User: The target is a NIPSNAP family containing protein from Pseudomonadota.

Target sequence: MLLDVRTYKIKPGCMAPHLELYGRLGYPVQLKYLGEPLCFAQAETGELNSIVHVWVYDSAADREQKRGRMAQDPDWKNYLSESARAGYILEQKNSLMTPTAFAPPIPKRSI

Starting minibinder: QKLTEEEANLIRVLLHVMAVVAKKEKDGNLKINKKALGPSSLEWFEKAVRFIKKKYGLTPNEFIRSPELRKLVKEYGGSMASSLRKIQKKLQ

In silico complex, binder last:
């Protein structure tokens, strides 16, 4: 099991329009290819205007295959272009992680 | 009977589109502006519409109000539950 923990910094005042754009153009494509994320949250306190997504894969090979198919979808390419043009995302980072020995059970993401 | 992985994910996409993209009309029904989605996402939403019609005999607006959806939410939870809560708020 491989976790892709992704963090985004959103331009102040742009969270609502970012979530509208992503929810309409981005997230439906990710559901198609990646299935349901483990977590999708925005900061309540601390580093305001930040978002975390957590995606679950069976392996690095599974991640490569699913993201590769998604990357070829014209709707994903269009979302990336629209997002870049909008300029709501200031920074993005990811960390590939494996569950620790004491991790609570992580639900299988069936797609 | 249990859904396949693809069938469950079709329902997740349909519910997300109804929850986030669709707007409530005067008749109390949710309607999508098909131009608000990209062609691939629209195609997959329409596949989900055909799937629920074939399996349950329901339209999207009937399905979101149905005992069939409530049973699926109890079984699958997750984003199906979150989407249903948003849909119910819109329909109030």
């Amino acid at each position: 099991m491989l976790l892709d923990v992704r963090t985004y910094k959103i331009k102040p005042g742009c969270m609502a329009p970012h979530l509208e754009l992503y929810g309409r153009l981005g997230y439906p494509v990710q559901l198609k290819y990646l299935g349901e994320p483990l977590c999708f949250a925005q900061a309540e306190t601390g580093e305001l205007n930040s978002i975390v997504h957590v995606w679950v894969y069976d392996s690095a090979a599974d991640r490569e295959q699913k993201r590769g198919r998604m990357a070829q979808d014209p709707d994903w390419k269009n979302y990336l272009s629209e997002s870049a043009r909008a300029g709501y995302i200031l920074e993005q980072k990811n960390s590939l992680m494996t569950p620790t020995a004491f991790a609570p059970p992580i639900p299988k993401r069936s797609i | 009977q249990k859904l396949t992985e693809e069938e469950a994910n079709l329902i997740r996409v349909l519910l997300h589109v109804m929850a986030v993209v669709a707007k409530k009309e005067k008749d109390g029904n949710l309607k999508i502006n098909k131009k608000a989605l990209g062609p691939s996402s629209l195609e997959w939403f329409e596949k989900a519409v055909r799937f629920i019609k074939k399996k349950y005999g329901l339209t999207p607006n009937e399905f979101i109000r149905s005992p069939e959806l409530r049973k699926l939410v109890k079984e699958y939870g997750g984003s199906m539950a979150s989407s249903l809560r948003k849909i119910q708020k819109k329909l109030q």

Model: Every structure and outcome here is a computed prediction, and none is a laboratory measurement.

User: Which direction is binding predicted to move with E5F in the binder?

Model: Upward, so this design becomes the incumbent. In binder helix 1, Glu5 lies against the target's Ser110 and Ile111. Phe5 keeps the Ser110 contact and reaches target Leu34, Gly35, Lys66 and Arg109, while binder Asn9 and Arg12 settle against target Leu31. The ring probably suits the nonpolar surface offered by leucine and the hydrocarbon stems of lysine and arginine.

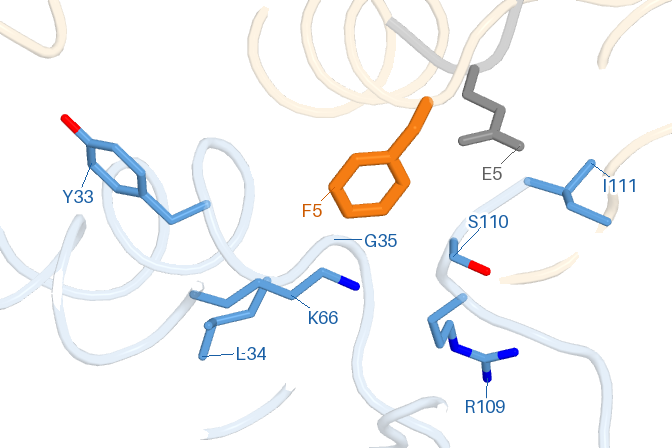
E5F is shown with the old side chain gray, the new one orange, and target residues including Leu34, Gly35, Lys66 and Arg109 blue. The close-ups each come from a single predicted structure, whose polar contacts are dashed; the text counts only contacts that most of the models share.

User: What is H16F expected to do to binding?

Model: It weakens predicted binding, and the incumbent stays. His16, in binder helix 1, touches target Gly23, Tyr27, Pro28 and Leu31 and hydrogen-bonds to the Gly23 backbone. Phenylalanine keeps those neighbours but cannot form the bond, a likely reason for the decline. Binder Arg12 also loses contact with target Leu31.

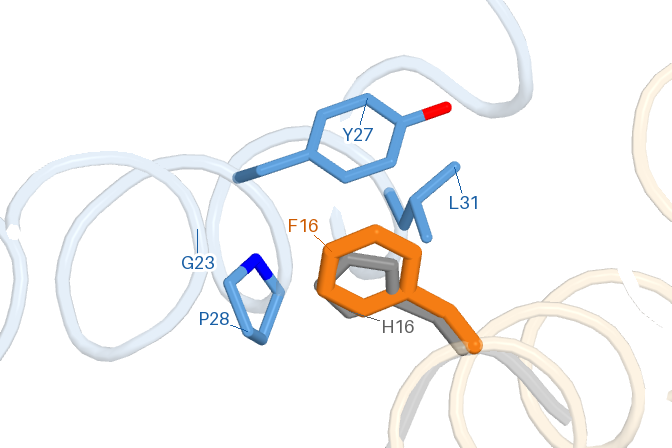
H16F is shown beside target Gly23, Tyr27, Pro28 and Leu31.

User: Is P39H tolerated without loss of predicted affinity?

Model: No, computed affinity falls sharply. Pro39, in binder helix 2, only grazes target Asp75. His39 makes a backbone hydrogen bond to that residue, and binder Ser41 adds a bond to it too. These gains do not explain the loss, though proline's rigidity may help shape the start of the helix.

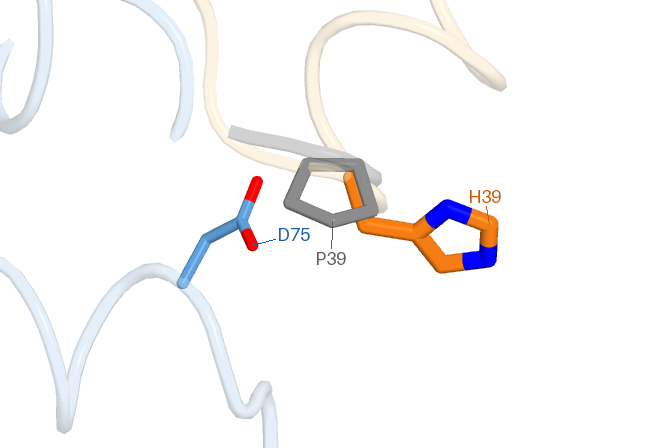
P39H is shown with target Asp75.

User: If S41A were made, would modelled binding suffer?

Model: Yes, it is predicted to suffer badly. In binder helix 2, both Ser41 and Ala41 bond to target Asp75 through their backbone, while binder Ala36 loses contact with target Arg24. The serine hydroxyl may support the local geometry, but the contacts leave so large a drop mostly unexplained.

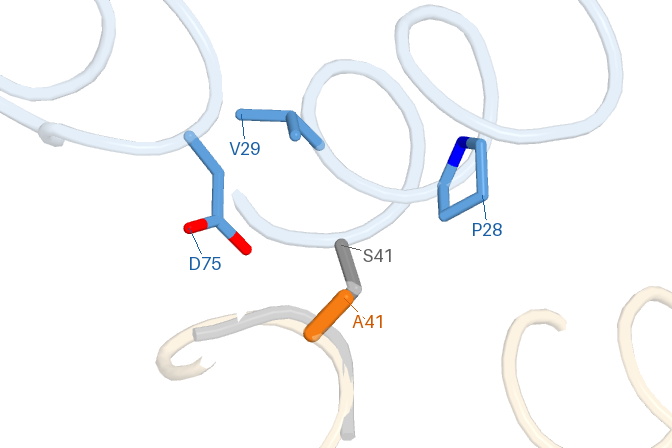
S41A is shown near target Pro28, Val29 and Asp75.

User: Which way does computed binding move with H16M?

Model: Steeply downward. Binder Met16 still rests against target Tyr27, Pro28 and Leu31, but loses histidine's packing and hydrogen bond with target Gly23. Binder Ala36 also parts from target Arg24. Together with the phenylalanine round, this suggests that nonpolar bulk cannot replace histidine's polar link to the target backbone.

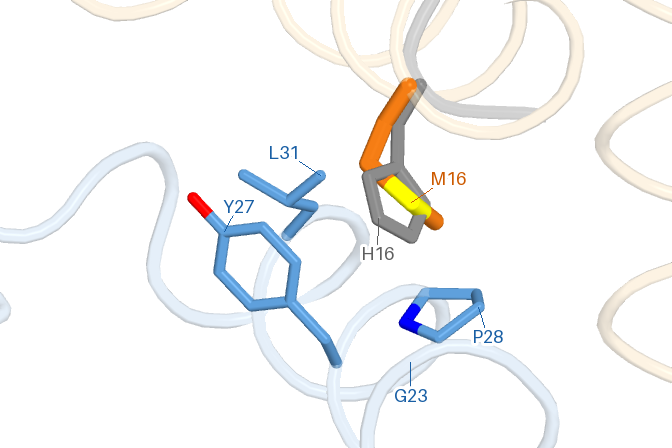
H16M is shown with target Gly23, Tyr27, Pro28 and Leu31.

User: What does S41V do to predicted binding?

Model: Nothing notable, so the incumbent keeps serine. Binder Val41 preserves the backbone bond to target Asp75 and adds packing against target Pro28 and Asp75. Binder Val13 gains contact with target Lys32, while binder Ala36 loses target Arg24. Valine's extra packing may repay the cost of removing the hydroxyl, which alanine seems too small to do.

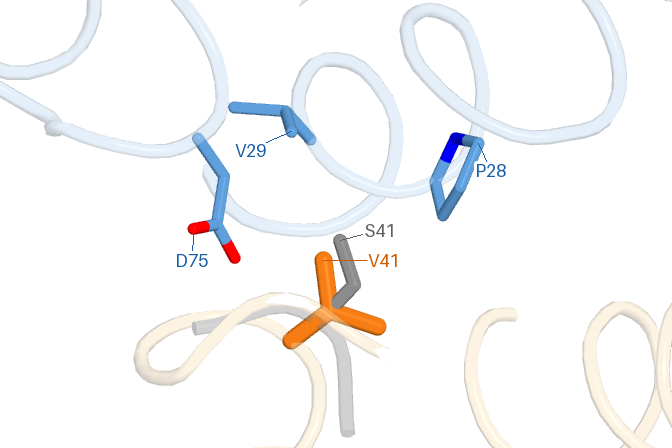
S41V is shown beside target Pro28, Val29 and Asp75.

User: Is L37Y tolerated without loss of modelled affinity?

Model: No, the predicted loss is large. Leu37, in a binder loop, only brushes target Arg24, whereas Tyr37 lies against it, and binder Ser41 gains a hydrogen bond to target Asp75. The added contacts do not account for the result. The loop may have trouble accommodating the larger ring.

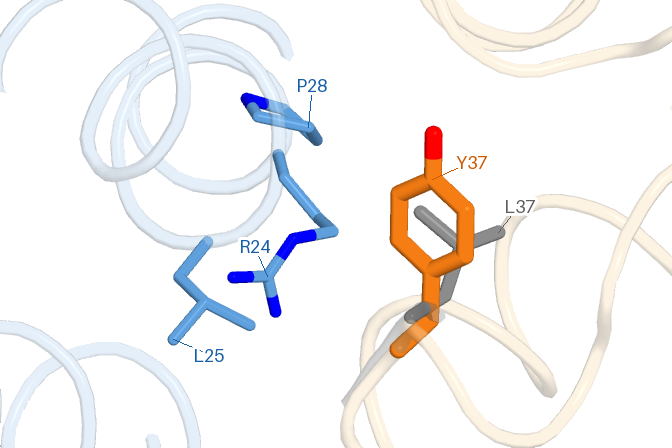
L37Y is shown near target Arg24, Leu25 and Pro28.

User: If F5L and R12Y were made together, would predicted binding suffer?

Model: Yes, severely. In binder helix 1, Leu5 retains only target Ser110 from the broad patch that phenylalanine covers. Binder Tyr12 still touches target Glu36 but lacks arginine's salt bridge to it and its contact with target Leu31. Binder Asn9 also stops packing against Leu31, while binder Val20 meets target Gly23. Reduced coverage and lost charge pairing are both plausible causes, and this round cannot separate them.

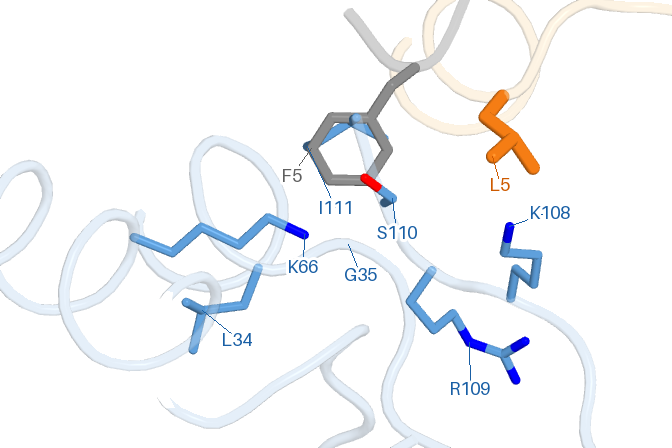
F5L is shown with target residues including Leu34, Gly35, Lys66, Arg109 and Ser110.

User: Which direction is binding expected to move with A36D?

Model: Nowhere; it stays flat in the prediction, and alanine is retained. At this binder loop position, both Ala36 and Asp36 lean on target Arg24. Aspartate could in principle pair with arginine's positive charge, but no salt bridge appears, which may be why it brings no benefit.

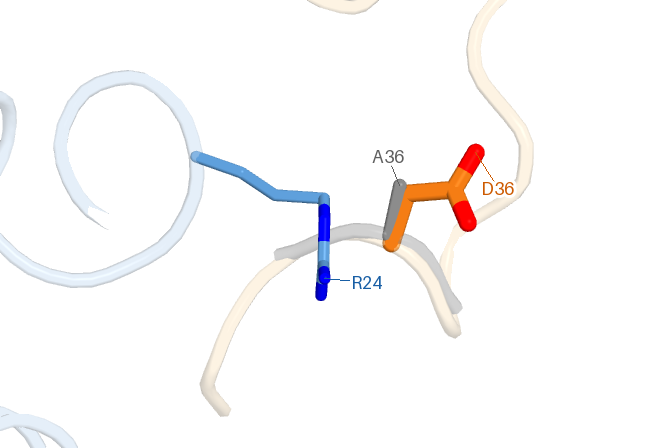
A36D is shown beside target Arg24.

User: What does W44Y do to modelled binding?

Model: It strengthens predicted binding, and the new incumbent carries E5F and W44Y. In binder helix 2, Trp44 and Tyr44 both rest against target Lys32, so the contacts do not explain the gain. Aromatic rings can lie along a lysine side chain, and the smaller, more polar tyrosine may fit this spot more comfortably.

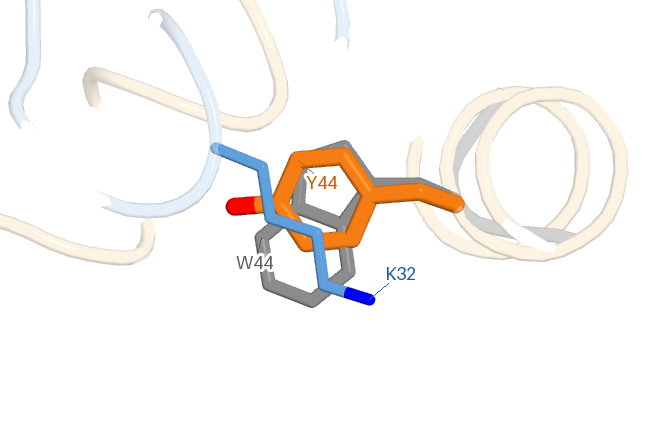
W44Y is shown with target Lys32.

User: Are G38K and P39R tolerated together without loss of computed affinity?

Model: No, it is predicted to drop steeply. Gly38, in the binder loop before helix 2, skims target Leu25 and Asp75, while Lys38 presses against target Asp75 and Asn78. Binder Arg39, like proline, hardly meets Asp75. The contacts offer no clear cause. Replacing flexible glycine and rigid proline may disturb the turn, but neither substitution can be blamed alone.

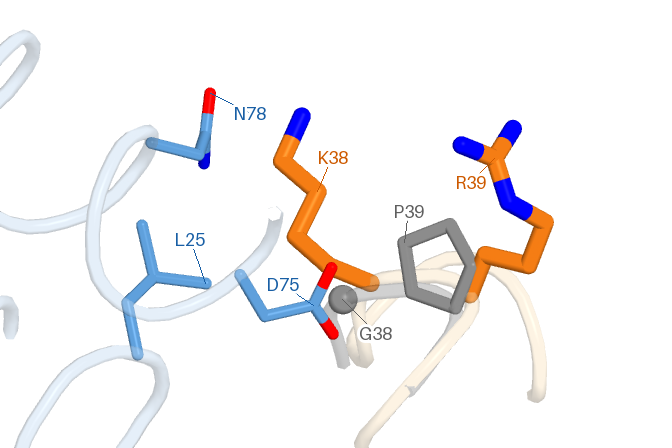
G38K and P39R are shown near target Leu25, Asp75 and Asn78.

User: If S41I and S79A were made together, would computed binding suffer?

Model: No, it is expected to improve, and both join the incumbent. Binder Ile41 keeps serine's backbone bond to target Asp75 and adds packing against target Pro28, Val29 and Asp75. In binder helix 5, Ala79 keeps the backbone bond to target Glu36 but gives up serine's side-chain bond and packing there. Binder Val13 gains contact with target Lys32, while binder Asn9 loses a bond to the Lys32 backbone. Isoleucine's reach to nonpolar Val29, which valine lacks, could explain the gain, although neither substitution is tested alone.

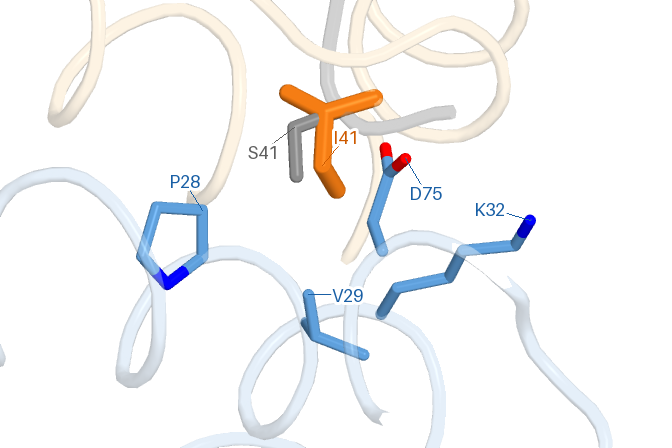
S41I is shown with target Pro28, Val29, Lys32 and Asp75.

User: Which way does predicted binding move with N9S?

Model: Downward, so the incumbent stands. Asn9, in binder helix 1, nestles against target Leu31 and hydrogen-bonds to its backbone. Ser9 makes only glancing contact with target Leu31, Lys32 and Gly35, and binder His16 loses its packing against target Gly23. Serine is polar but probably too short to make the same bond.

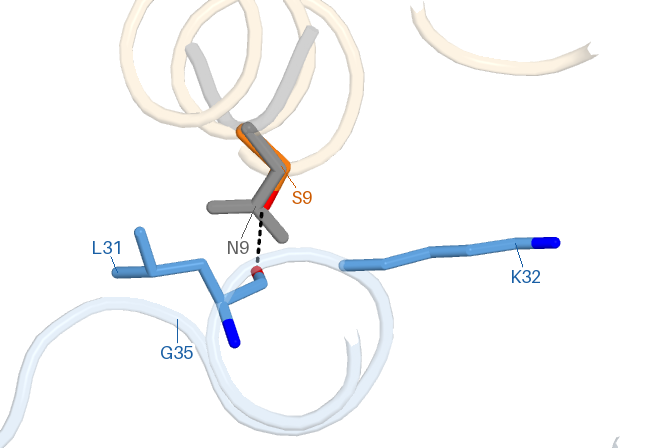
N9S is shown beside target Leu31, Lys32 and Gly35.

User: What is S40N predicted to do to binding?

Model: It weakens modelled binding. Ser40, in binder helix 2, hydrogen-bonds to target Lys32 and Asp73, and both touches and makes a backbone bond to target Asp75. Asn40 keeps all of this except the Lys32 bond. It adds packing against Asp73, and binder Ile41 meets Lys32, yet a small hydroxyl seems better suited to bridging the two charged residues.

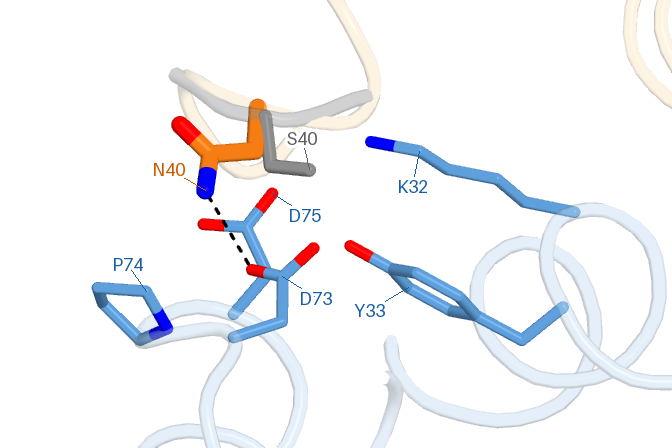
S40N is shown with target residues including Lys32, Asp73 and Asp75.

User: Is F5W tolerated without loss of predicted affinity?

Model: Yes, computed affinity is about unchanged, and the incumbent keeps phenylalanine. Binder Trp5 holds on to target Leu34, Gly35 and Lys66 and adds Tyr33, but lets go of target Arg109, Ser110 and Ile111. The exchange appears roughly even, suggesting that either aromatic ring can serve this patch.

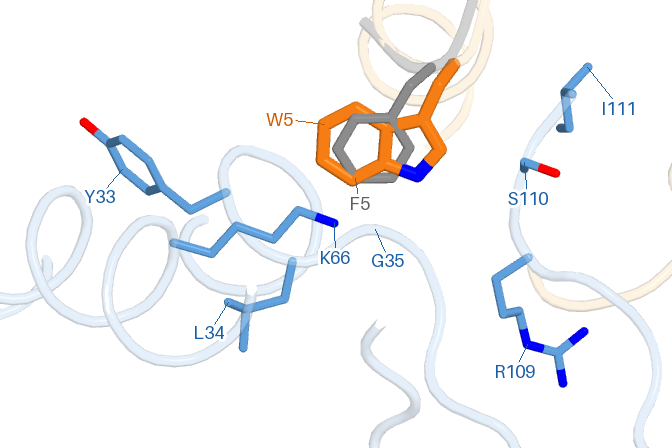
F5W is shown among target Tyr33, Leu34, Gly35, Lys66, Arg109, Ser110 and Ile111.

User: If N9V were made, would modelled binding suffer?

Model: Yes, a large loss is predicted. Binder Val9 touches target Lys32 in place of asparagine's packing and hydrogen bond with target Leu31. Binder Ile41 also meets Lys32, but binder Phe5 loses target Leu34, Gly35 and Lys66. As with serine, the missing bond probably matters, and the disturbance at Phe5 may deepen the loss.

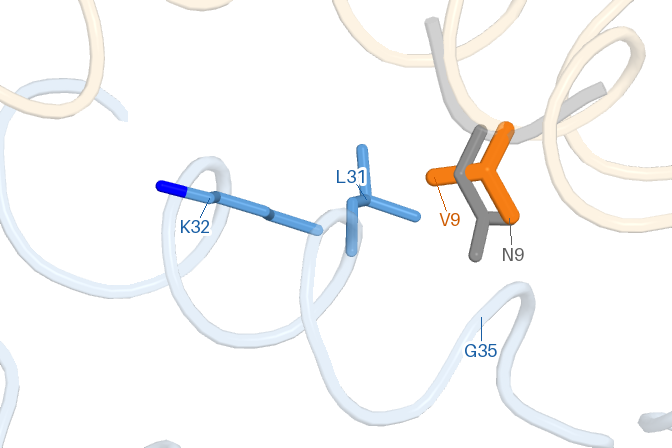
N9V is shown near target Leu31, Lys32 and Gly35.

User: Which direction does computed binding move with R12N and Y44D together?

Model: Far downward. Binder Asn12 still touches target Leu31 but loses arginine's packing and salt bridge with target Glu36. Binder Asp44 stays against target Lys32 and forms a salt bridge with it, while binder Asn9 bonds to the Lys32 backbone. These gains apparently cannot offset removing the arginine, the aromatic ring, or both.

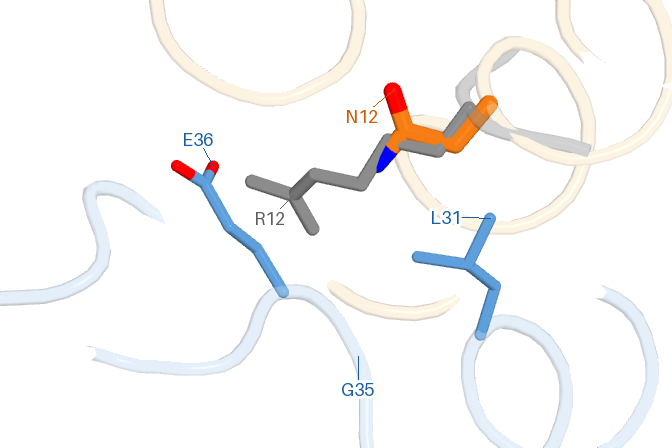
R12N is shown with target Leu31, Gly35 and Glu36.

User: What does V13E do to predicted binding?

Model: It weakens it. Val13, in binder helix 1, sits against target Leu31 and Lys32, whereas Glu13 touches target Pro28 instead. Binder Phe5 also loses target Leu34, Gly35 and Lys66. A charged group probably fits poorly where valine supplies compact nonpolar packing, and may shift how the helix sits.

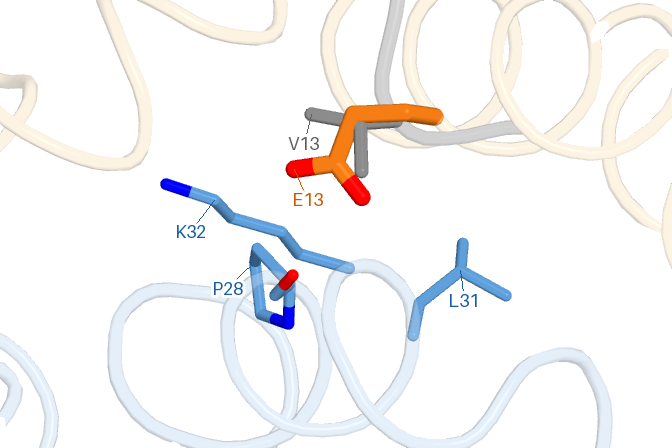
V13E is shown beside target Pro28, Leu31 and Lys32.

User: Is S40H tolerated without loss of modelled affinity?

Model: No, predicted affinity is lost. Binder His40 lies against target Pro74 and Asp75 and keeps the backbone bond to Asp75, but serine's bonds to target Lys32 and Asp73 disappear. As with asparagine, a larger side chain seems unable to reproduce that bridge.

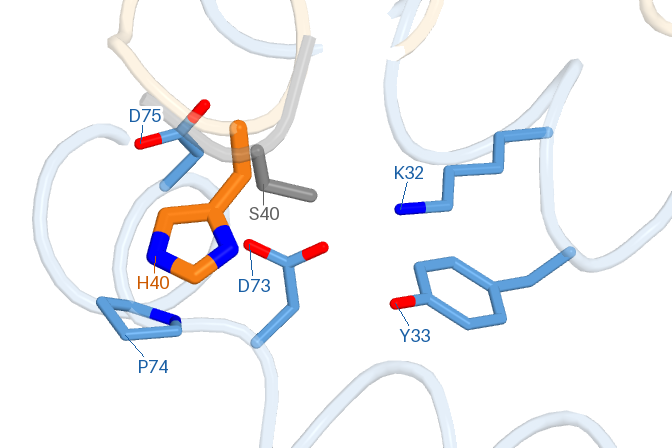
S40H is shown with target Lys32, Tyr33, Asp73, Pro74 and Asp75.

User: Which design is best overall?

Model: The incumbent carrying E5F, S41I, W44Y and S79A. It is predicted to bind far better than the starting design, and its interface is modelled with confidence.

Final sequence: QKLTFEEANLIRVLLHVMAVVAKKEKDGNLKINKKALGPSILEYFEKAVRFIKKKYGLTPNEFIRSPELRKLVKEYGGAMASSLRKIQKKLQ

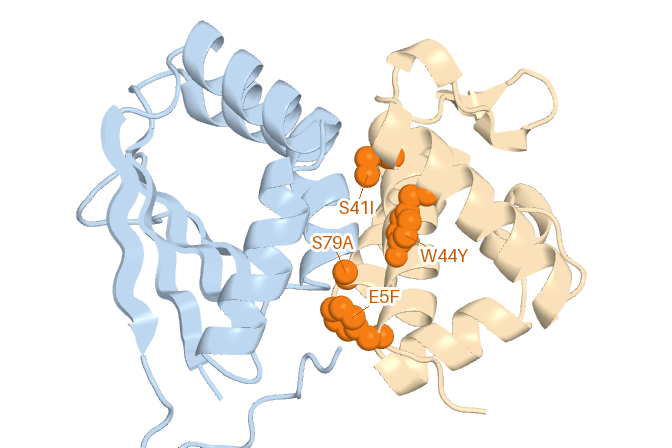
The whole final complex is shown with the target pale blue, the binder pale orange, and side chains that differ from the start as orange spheres.

User: What does this target want from a binder?

Model: Along binder helix 1, the predictions favor an aromatic ring at position 5, phenylalanine or tryptophan, against target Leu34, Gly35 and Lys66. They favor binder Asn9 and His16 for hydrogen bonds to the target backbone at Leu31 and Gly23, and compact, nonpolar Val13 against target Leu31 and Lys32. Binder Arg12 pairs with target Glu36 and looks worth keeping, though it is only replaced alongside other substitutions.

Along binder helix 2, they favor small, polar Ser40 between target Lys32 and Asp73, and tyrosine over tryptophan at position 44. Binder Ile41, against target Pro28 and Val29, is favored in combination with Ala79, whose backbone bonds to target Glu36.

The predictions argue against removing the hydrogen-bonding groups at binder positions 9 and 16, placing glutamate at 13, enlarging 40 or shrinking 41 to alanine. They also disfavor the bulkier residues tried at positions 37 to 39, even where these add contacts with the target.